The target is the DUF7344 domain-containing protein from Haladaptatus.

Target sequence: MKPVNTVHQPLSVDTACALLAHQHRRVILEHLQKTERGTATLSELTTSIQTQGDEIESAQQGRSVLLHQHLPKLADHGLIDYDHRSETVRYRDDSQIERLLELGRFYK

Starting minibinder: SLSESELFPRFFAKMLADKYGLSREEKNIIREEMLEIVKKIPLTPENMKEAMKEIEKEAKKLKAQ

Computed backbone of the complex, before any changes:
Amino acid sequence: MKPVNTVHQPLSVDTACALLAHQHRRVILEHLQKTERGTATLSELTTSIQTQGDEIESAQQGRSVLLHQHLPKLADHGLIDYDHRSETVRYRDDSQIERLLELGRFYK
Amino acid sequence: SLSESELFPRFFAKMLADKYGLSREEKNIIREEMLEIVKKIPLTPENMKEAMKEIEKEAKKLKAQ
């Protein structure tokens, strides 16, 4: 188990920019922010990625990039929690991420 | 905390570098060009969108060279 601080540390600007530079991760986080509880199932996020994600051609591809690339990266930086049993993702609010999502809306 | 005039160039340059495979030097060129633009204009949604279009064209040119 990797050591995790019991106090969530702020992301560096460069790390936050790198996380949000990928269009798929912006889709994921925007979806989570729209829910009342900051949660979504893997199935719901797969639909969002399939519909809105650049270069996603199928639900199977969307699910694969979520499970193997994006959710692990977001979880490693403390932005989400993923429960494998319920296949539920929970967003951990972060004001810097919210600012970057607002800025990202100006791109395209 | 960083202002939008400082945060936006870093963020957008990173996005373009990832999208077009820019080198670190090319990314820094784009970041500095965007920084100069946002220092000179009001940061309205319209102005930011125009700046992004202009700098994306520059990123494409850098990759083509």
């Amino acid at each position: 188990m990797k050591p995790v601080n019991t106090v969530h540390q702020p992301l560096s600007v460069d790390t936050a920019c790198a996380l949000l530079a990928h269009q798929h991760r912006r889709v994921i986080l925007e979806h989570l922010q729209k829910t009342e509880r900051g949660t979504a199932t893997l199935s719901e996020l797969t639909t969002s990625i399939q519909t809105q994600g650049d270069e996603i051609e199928s639900a199977q591809q969307g699910r694969s990039v979520l499970l193997h690339q994006h959710l692990p990266k977001l979880a490693d930086h403390g932005l989400i929690d993923y429960d494998h049993r319920s296949e539920t993702v929970r967003y951990r609010d972060d004001s810097q991420i919210e600012r970057l999502l607002e800025l990202g809306r100006f791109y395209k | 905390s960083l202002s939008e005039s400082e945060l936006f160039p870093r963020f957008f340059a990173k996005m373009l570098a990832d999208k077009y495979g820019l080198s670190r030097e090319e990314k820094n060129i784009i970041r500095e060009e965007m920084l100069e633009i946002v220092k000179k204009i009001p940061l309205t949604p319209e102005n930011m969108k125009e700046a992004m279009k202009e700098i994306e064209k520059e990123a494409k040119k850098l990759k083509a060279q």

All structures and binding effects described here were computed, not measured.

The first variant, D18N in the binder's first helix, ranked better than the start. Asp18 had only grazed the target's Ala21, whereas Asn18 rested against both Ala21 and His22. An uncharged amide probably settles more easily there than a carboxylate, which is costly to strip of water. The swap was kept.

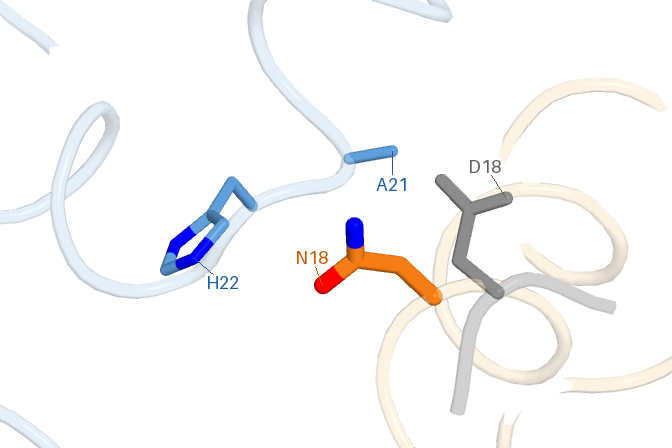
D18N beside the target's Ala21 and His22, with the old side chain gray, the new one orange and target residues blue. Here and below, any dashes link polar atoms that lie close in one sampled model; the discussion ignores those that don't recur across predictions.

L7I with E56I was predicted to be very harmful, leaving no reliable model of the complex. Binder Leu7 had nestled against the target's Arg99, Leu100 and Leu103, while Glu56, in the third helix, had hydrogen-bonded to the target's Tyr107. Isoleucine branches closer to the backbone than leucine and cannot form glutamate's bond, so either swap could have been responsible.

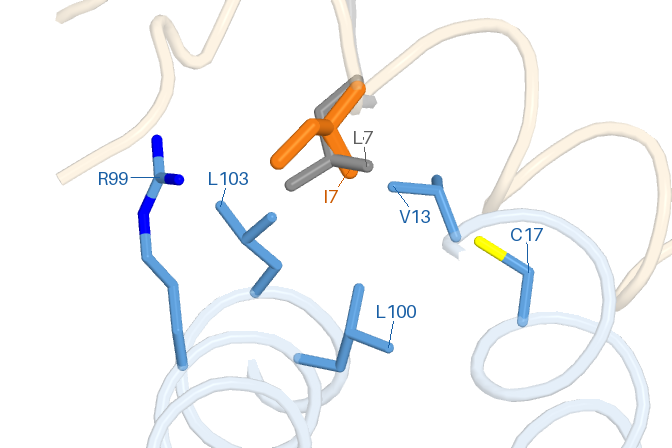
L7I near the target's Val13, Cys17, Arg99, Leu100 and Leu103.

Pairing L7Q with M48R ranked far worse than the best design so far, and the binder could not be placed with confidence. Glutamine brought a polar group to a position that had faced the target's leucines, and arginine replaced a methionine that had lain against the target's Phe106. Their effects could not be separated.

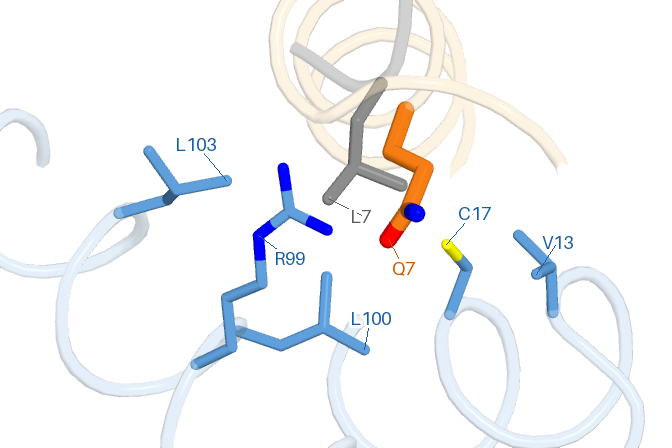
L7Q, laid onto the earlier design's pose, near the target's Val13, Cys17, Arg99, Leu100 and Leu103.

Next came N18D with K19Y, which was expected to hurt badly and gave no dependable pose. It undid the earlier swap and removed binder Lys19, a hydrogen-bonding partner of the target's Tyr107. Since the starting design had formed a modelled complex with Asp18, the bulky tyrosine at position 19 was the likelier culprit.

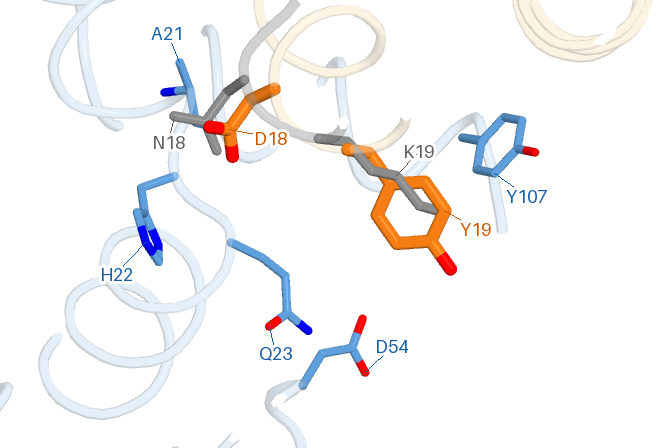
N18D and K19Y with the target's Ala21, His22, Gln23, Asp54 and Tyr107.

L7S and R10E together ranked much worse, with no trustworthy pose. Serine is too small and polar to replace the packing of binder Leu7. Binder Arg10 had formed a salt bridge with the target's Asp14, which a glutamate would tend to repel. Both losses may have mattered.

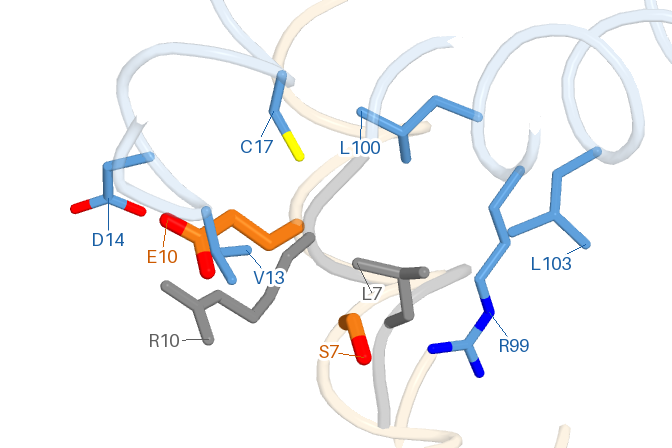
L7S and R10E, laid onto the earlier design's pose, near the target's Val13, Asp14, Cys17, Arg99, Leu100 and Leu103.

The single swap M48K, in the third helix, was predicted to be very helpful. Lysine lay against the target's Phe106, as methionine had. Elsewhere, binder Phe12 gained contact with the target's Leu103 and Gly104, and binder Leu2 with Val13, while binder Leu7 and Pro45 left the target's Leu103 and Phe106, respectively. Lysine can lay its carbon chain on a ring and keep its charge in water, but these contacts did not clearly explain so large a gain, or whether arginine would have served. Lys48 was carried forward.

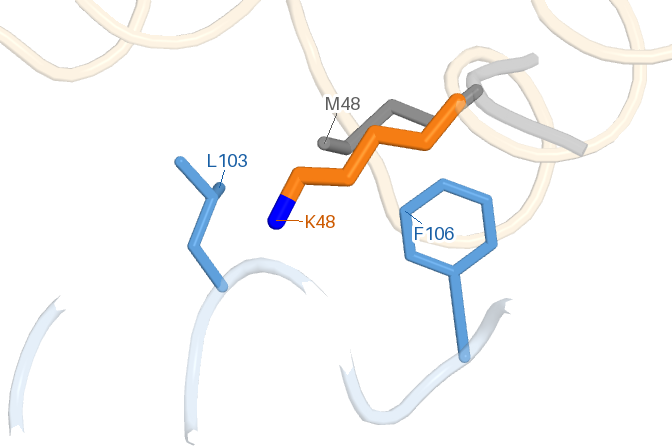
M48K beside the target's Leu103 and Phe106.

With F8L in the first helix, the ranking hardly moved. Binder Phe8 had touched the target's Phe106, whereas the smaller leucine found no lasting partner, and binder Phe12 also lost some packing. The contact between the two rings seemed dispensable, though Phe8 stayed for the time being.

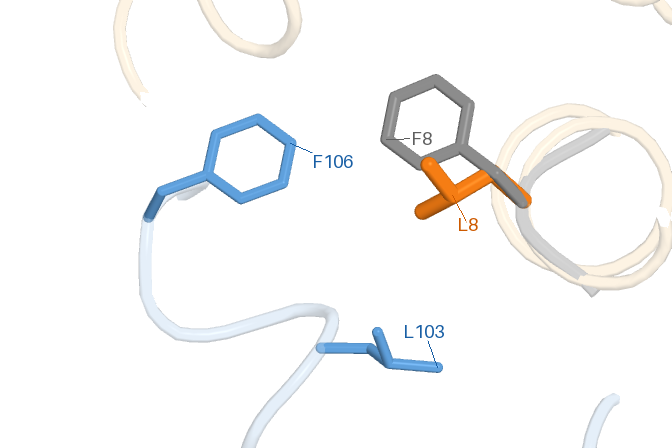
F8L near the target's Leu103 and Phe106.

A variant combining L2I and F12R ranked far worse. Binder Ile2 preserved leucine's contacts, but position 12 changed considerably. Phe12 had spread across the target's Leu103, Gly104, Phe106 and Tyr107, whereas Arg12 reached only Tyr107, packing against it and bonding to its backbone. Binder Lys19 and Glu56 also lost their hydrogen bonds to that tyrosine. A charged group seemed ill suited to this largely nonpolar patch.

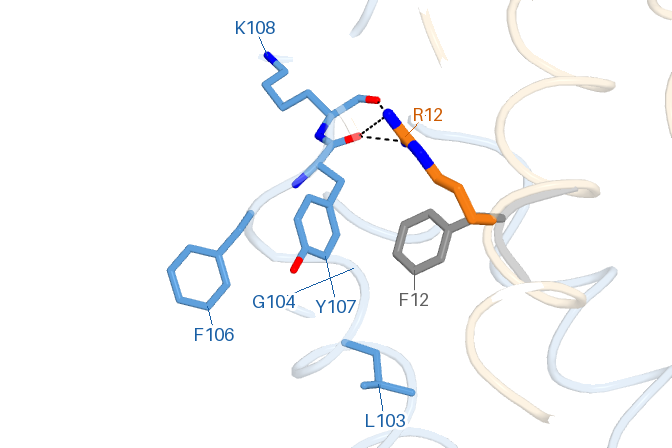
F12R with the target's Leu103, Gly104, Phe106, Tyr107 and Lys108.

On its own, E56N was expected to hurt greatly. Binder Glu56 had both packed against and hydrogen-bonded to the target's Tyr107, which the shorter, neutral asparagine scarcely reached. New packing on that ring by binder Leu16 and Lys19 did not compensate. Glutamate's reach and its strength as a hydrogen-bond acceptor probably mattered, which could also account for the earlier result with Ile56.

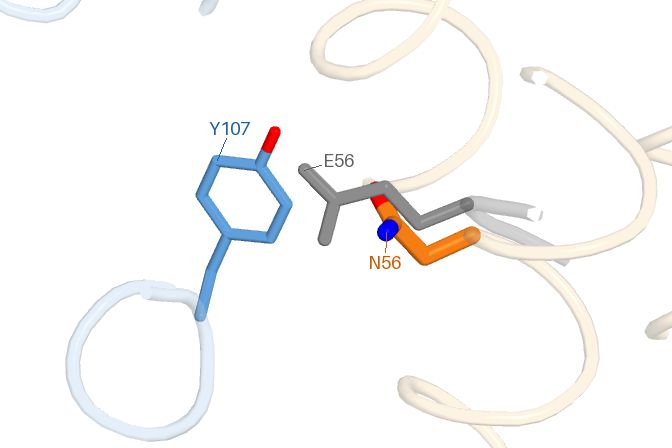
E56N beside the target's Tyr107.

L2I alone was predicted to be harmless, though no improvement, and was not kept. In the binder's opening loop, either residue touched the target's Val13 and made a backbone hydrogen bond to Arg99, a bond that needs no particular side chain. This pointed to F12R as the source of the loss when the two were combined.

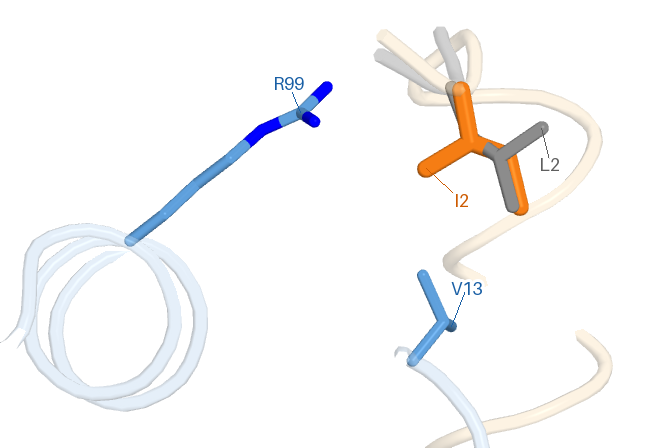
L2I beside the target's Val13 and Arg99.

F8M with M15V, both in the first helix, ranked better. Flexible Met8 reached the target's Leu103 as well as Phe106, where phenylalanine had touched only the latter. The smaller Val15 kept methionine's contact with the target's Tyr107 but gave up Arg26. The pair may have fitted the surface more snugly, although neither swap could be credited individually. Both entered the best design so far.

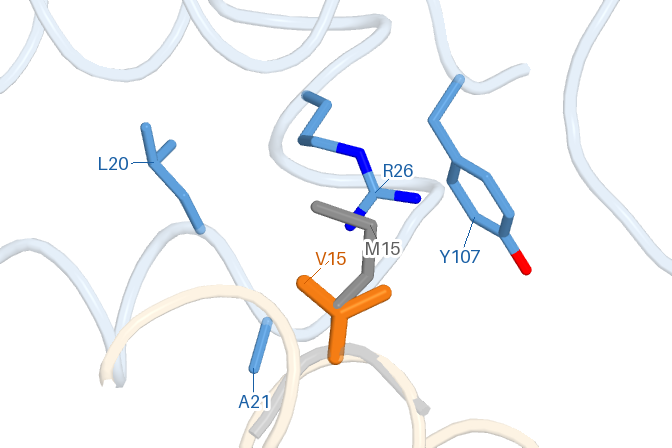
M15V near the target's Leu20, Ala21, Arg26 and Tyr107.

Shortening an acidic side chain with E4D left the ranking about the same. Binder Asp4 still touched the target's Leu103 and added a salt bridge to Arg99. Water competes for exposed charges, which may be why the new pairing brought no predicted benefit. Glu4 was retained.

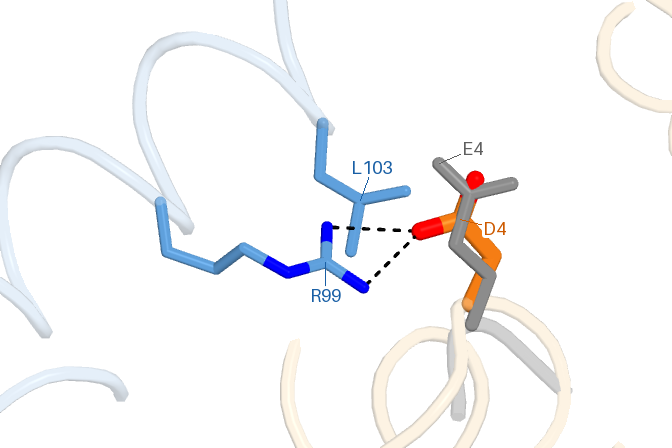
E4D beside the target's Arg99 and Leu103.

The charge reversal E50K was predicted to be harmless and no more. Neither side chain at this third-helix position made persistent contact with the target, so its charge probably had little to act on. The swap was set aside.

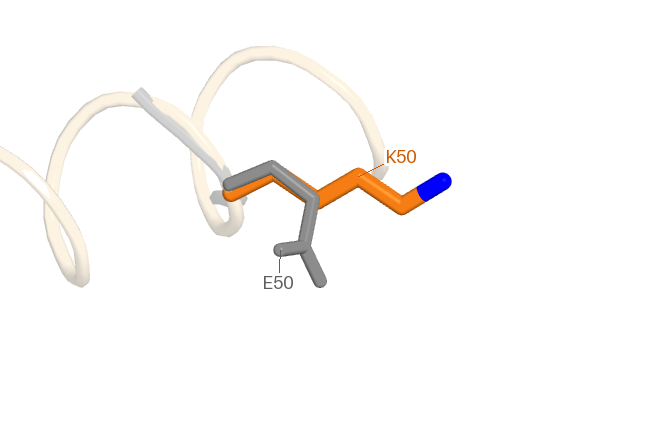
E50K, with no target residue close enough to be drawn.

F11L plus F12M ranked level with the best design so far and was not adopted. Binder Leu11 covered the target's Cys17, Leu20 and Leu100, and Met12 met Phe106 and Tyr107, just as the phenylalanines had in that design. These sites appeared to need nonpolar bulk more than aromatic rings.

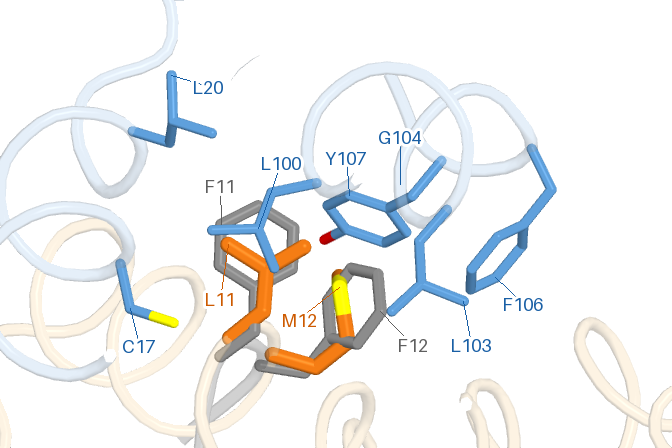
F11L and F12M with the target's Cys17, Leu20, Leu100, Leu103, Gly104, Phe106 and Tyr107.

E4V with F11E was expected to hurt severely, and no convincing complex emerged. Binder Glu4 had touched the target's Leu103, and Phe11 had sat among Cys17, Leu20 and Leu100. Burying a carboxylate among those nonpolar residues was the more plausible cause, though valine's part was not tested separately.

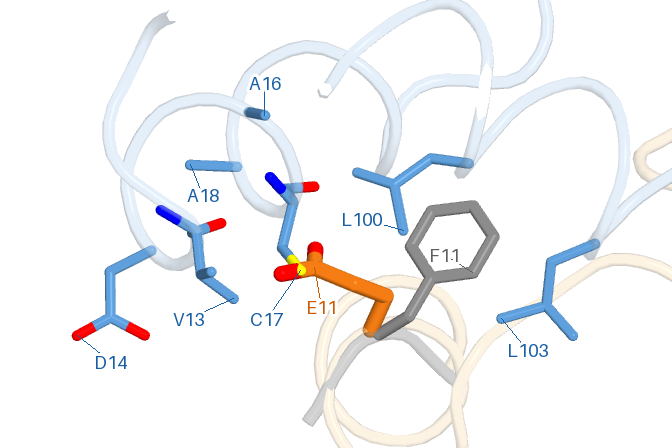
F11E, laid onto the earlier design's pose, near the target's Val13, Asp14, Ala16, Cys17, Ala18, Leu100 and Leu103.

For R10N with F11Y, the prediction was essentially neutral. Binder Asn10 replaced the salt bridge to the target's Asp14 with a hydrogen bond, and Tyr11 kept all of phenylalanine's partners. A neutral donor apparently sufficed at the first site, and a ring bearing a hydroxyl at the second. Neither swap was carried forward.

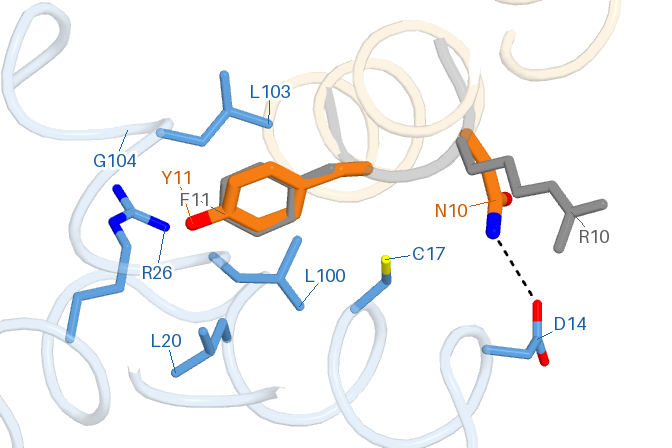
F11Y and R10N with the target's Asp14, Cys17, Leu20, Arg26, Leu100, Leu103 and Gly104.

Tried by itself, F11L ranked neither better nor worse, so Phe11 stayed. Leucine held on to the target's Cys17 and Leu100 but lost Leu20. Binder Leu7 picked up the target's Val13 and binder Val15 its Arg26, perhaps offsetting the smaller side chain.

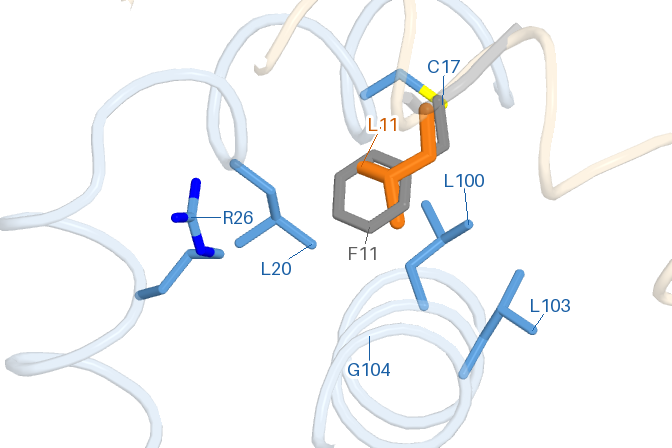
F11L with the target's Cys17, Leu20, Arg26, Leu100, Leu103 and Gly104.

R10K was predicted to be harmless but offered no advantage. Binder Lys10 maintained the salt bridge with the target's Asp14 and added packing on Val13 and Cys17, while binder Leu2 slipped off Val13. Either basic residue seemed adequate, and Arg10 remained.

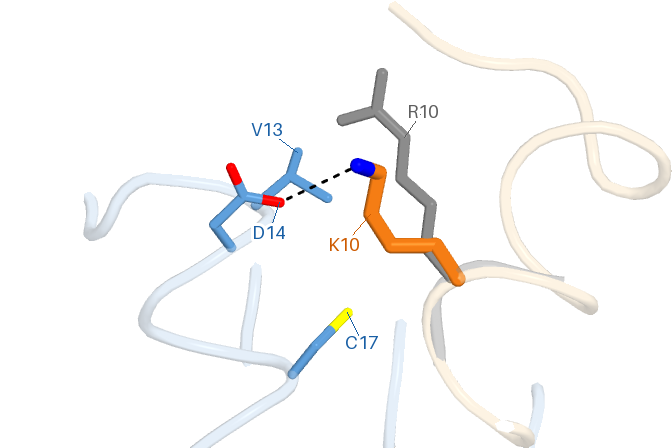
R10K beside the target's Val13, Asp14 and Cys17.

The best design overall carried F8M, M15V, D18N and M48K. It ranked far better than the start, and its interface was predicted with confidence.

Final sequence: SLSESELMPRFFAKVLANKYGLSREEKNIIREEMLEIVKKIPLTPENKKEAMKEIEKEAKKLKAQ

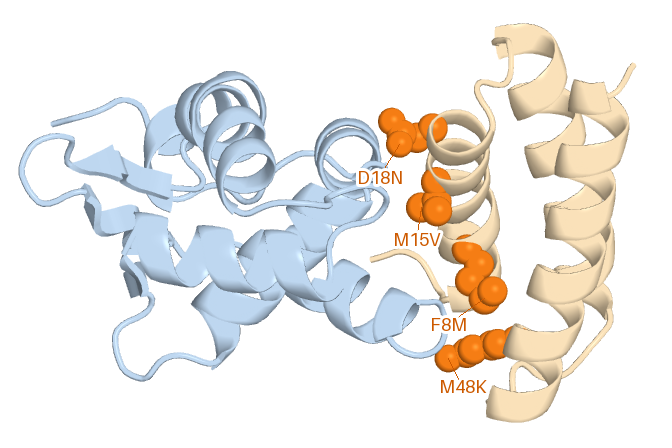
The final complex, with the target pale blue, the binder pale orange and side chains that differ from the start as orange spheres.

Against this target, the predictions favor a first helix with a largely nonpolar face. Binder position 11 suited phenylalanine, leucine or tyrosine against the target's Cys17, Leu20 and Leu100, and position 12 suited phenylalanine or methionine against Phe106 and Tyr107. Charges at either are best avoided. Leucine is the safest choice at position 7, beside the target's Leu100 and Leu103, although its replacements were only tried alongside other swaps. Methionine at 8 and valine at 15 were favored as a pair.

Around that core, the predictions favor partners for the target's Phe106 and Tyr107: binder Lys48 against the first, Met52 touching both, and Glu56 and Lys19 hydrogen-bonding to the second. Shortening Glu56 to asparagine was especially costly, and tyrosine at 19 was suspect. Neutral asparagine was preferred to aspartate at position 18, beside the target's Ala21 and His22. Position 10 accepted arginine, lysine or asparagine opposite the target's Asp14, where an acid is probably best avoided. The conservative swaps at positions 2 and 4, and the charge reversal at 50, made little predicted difference.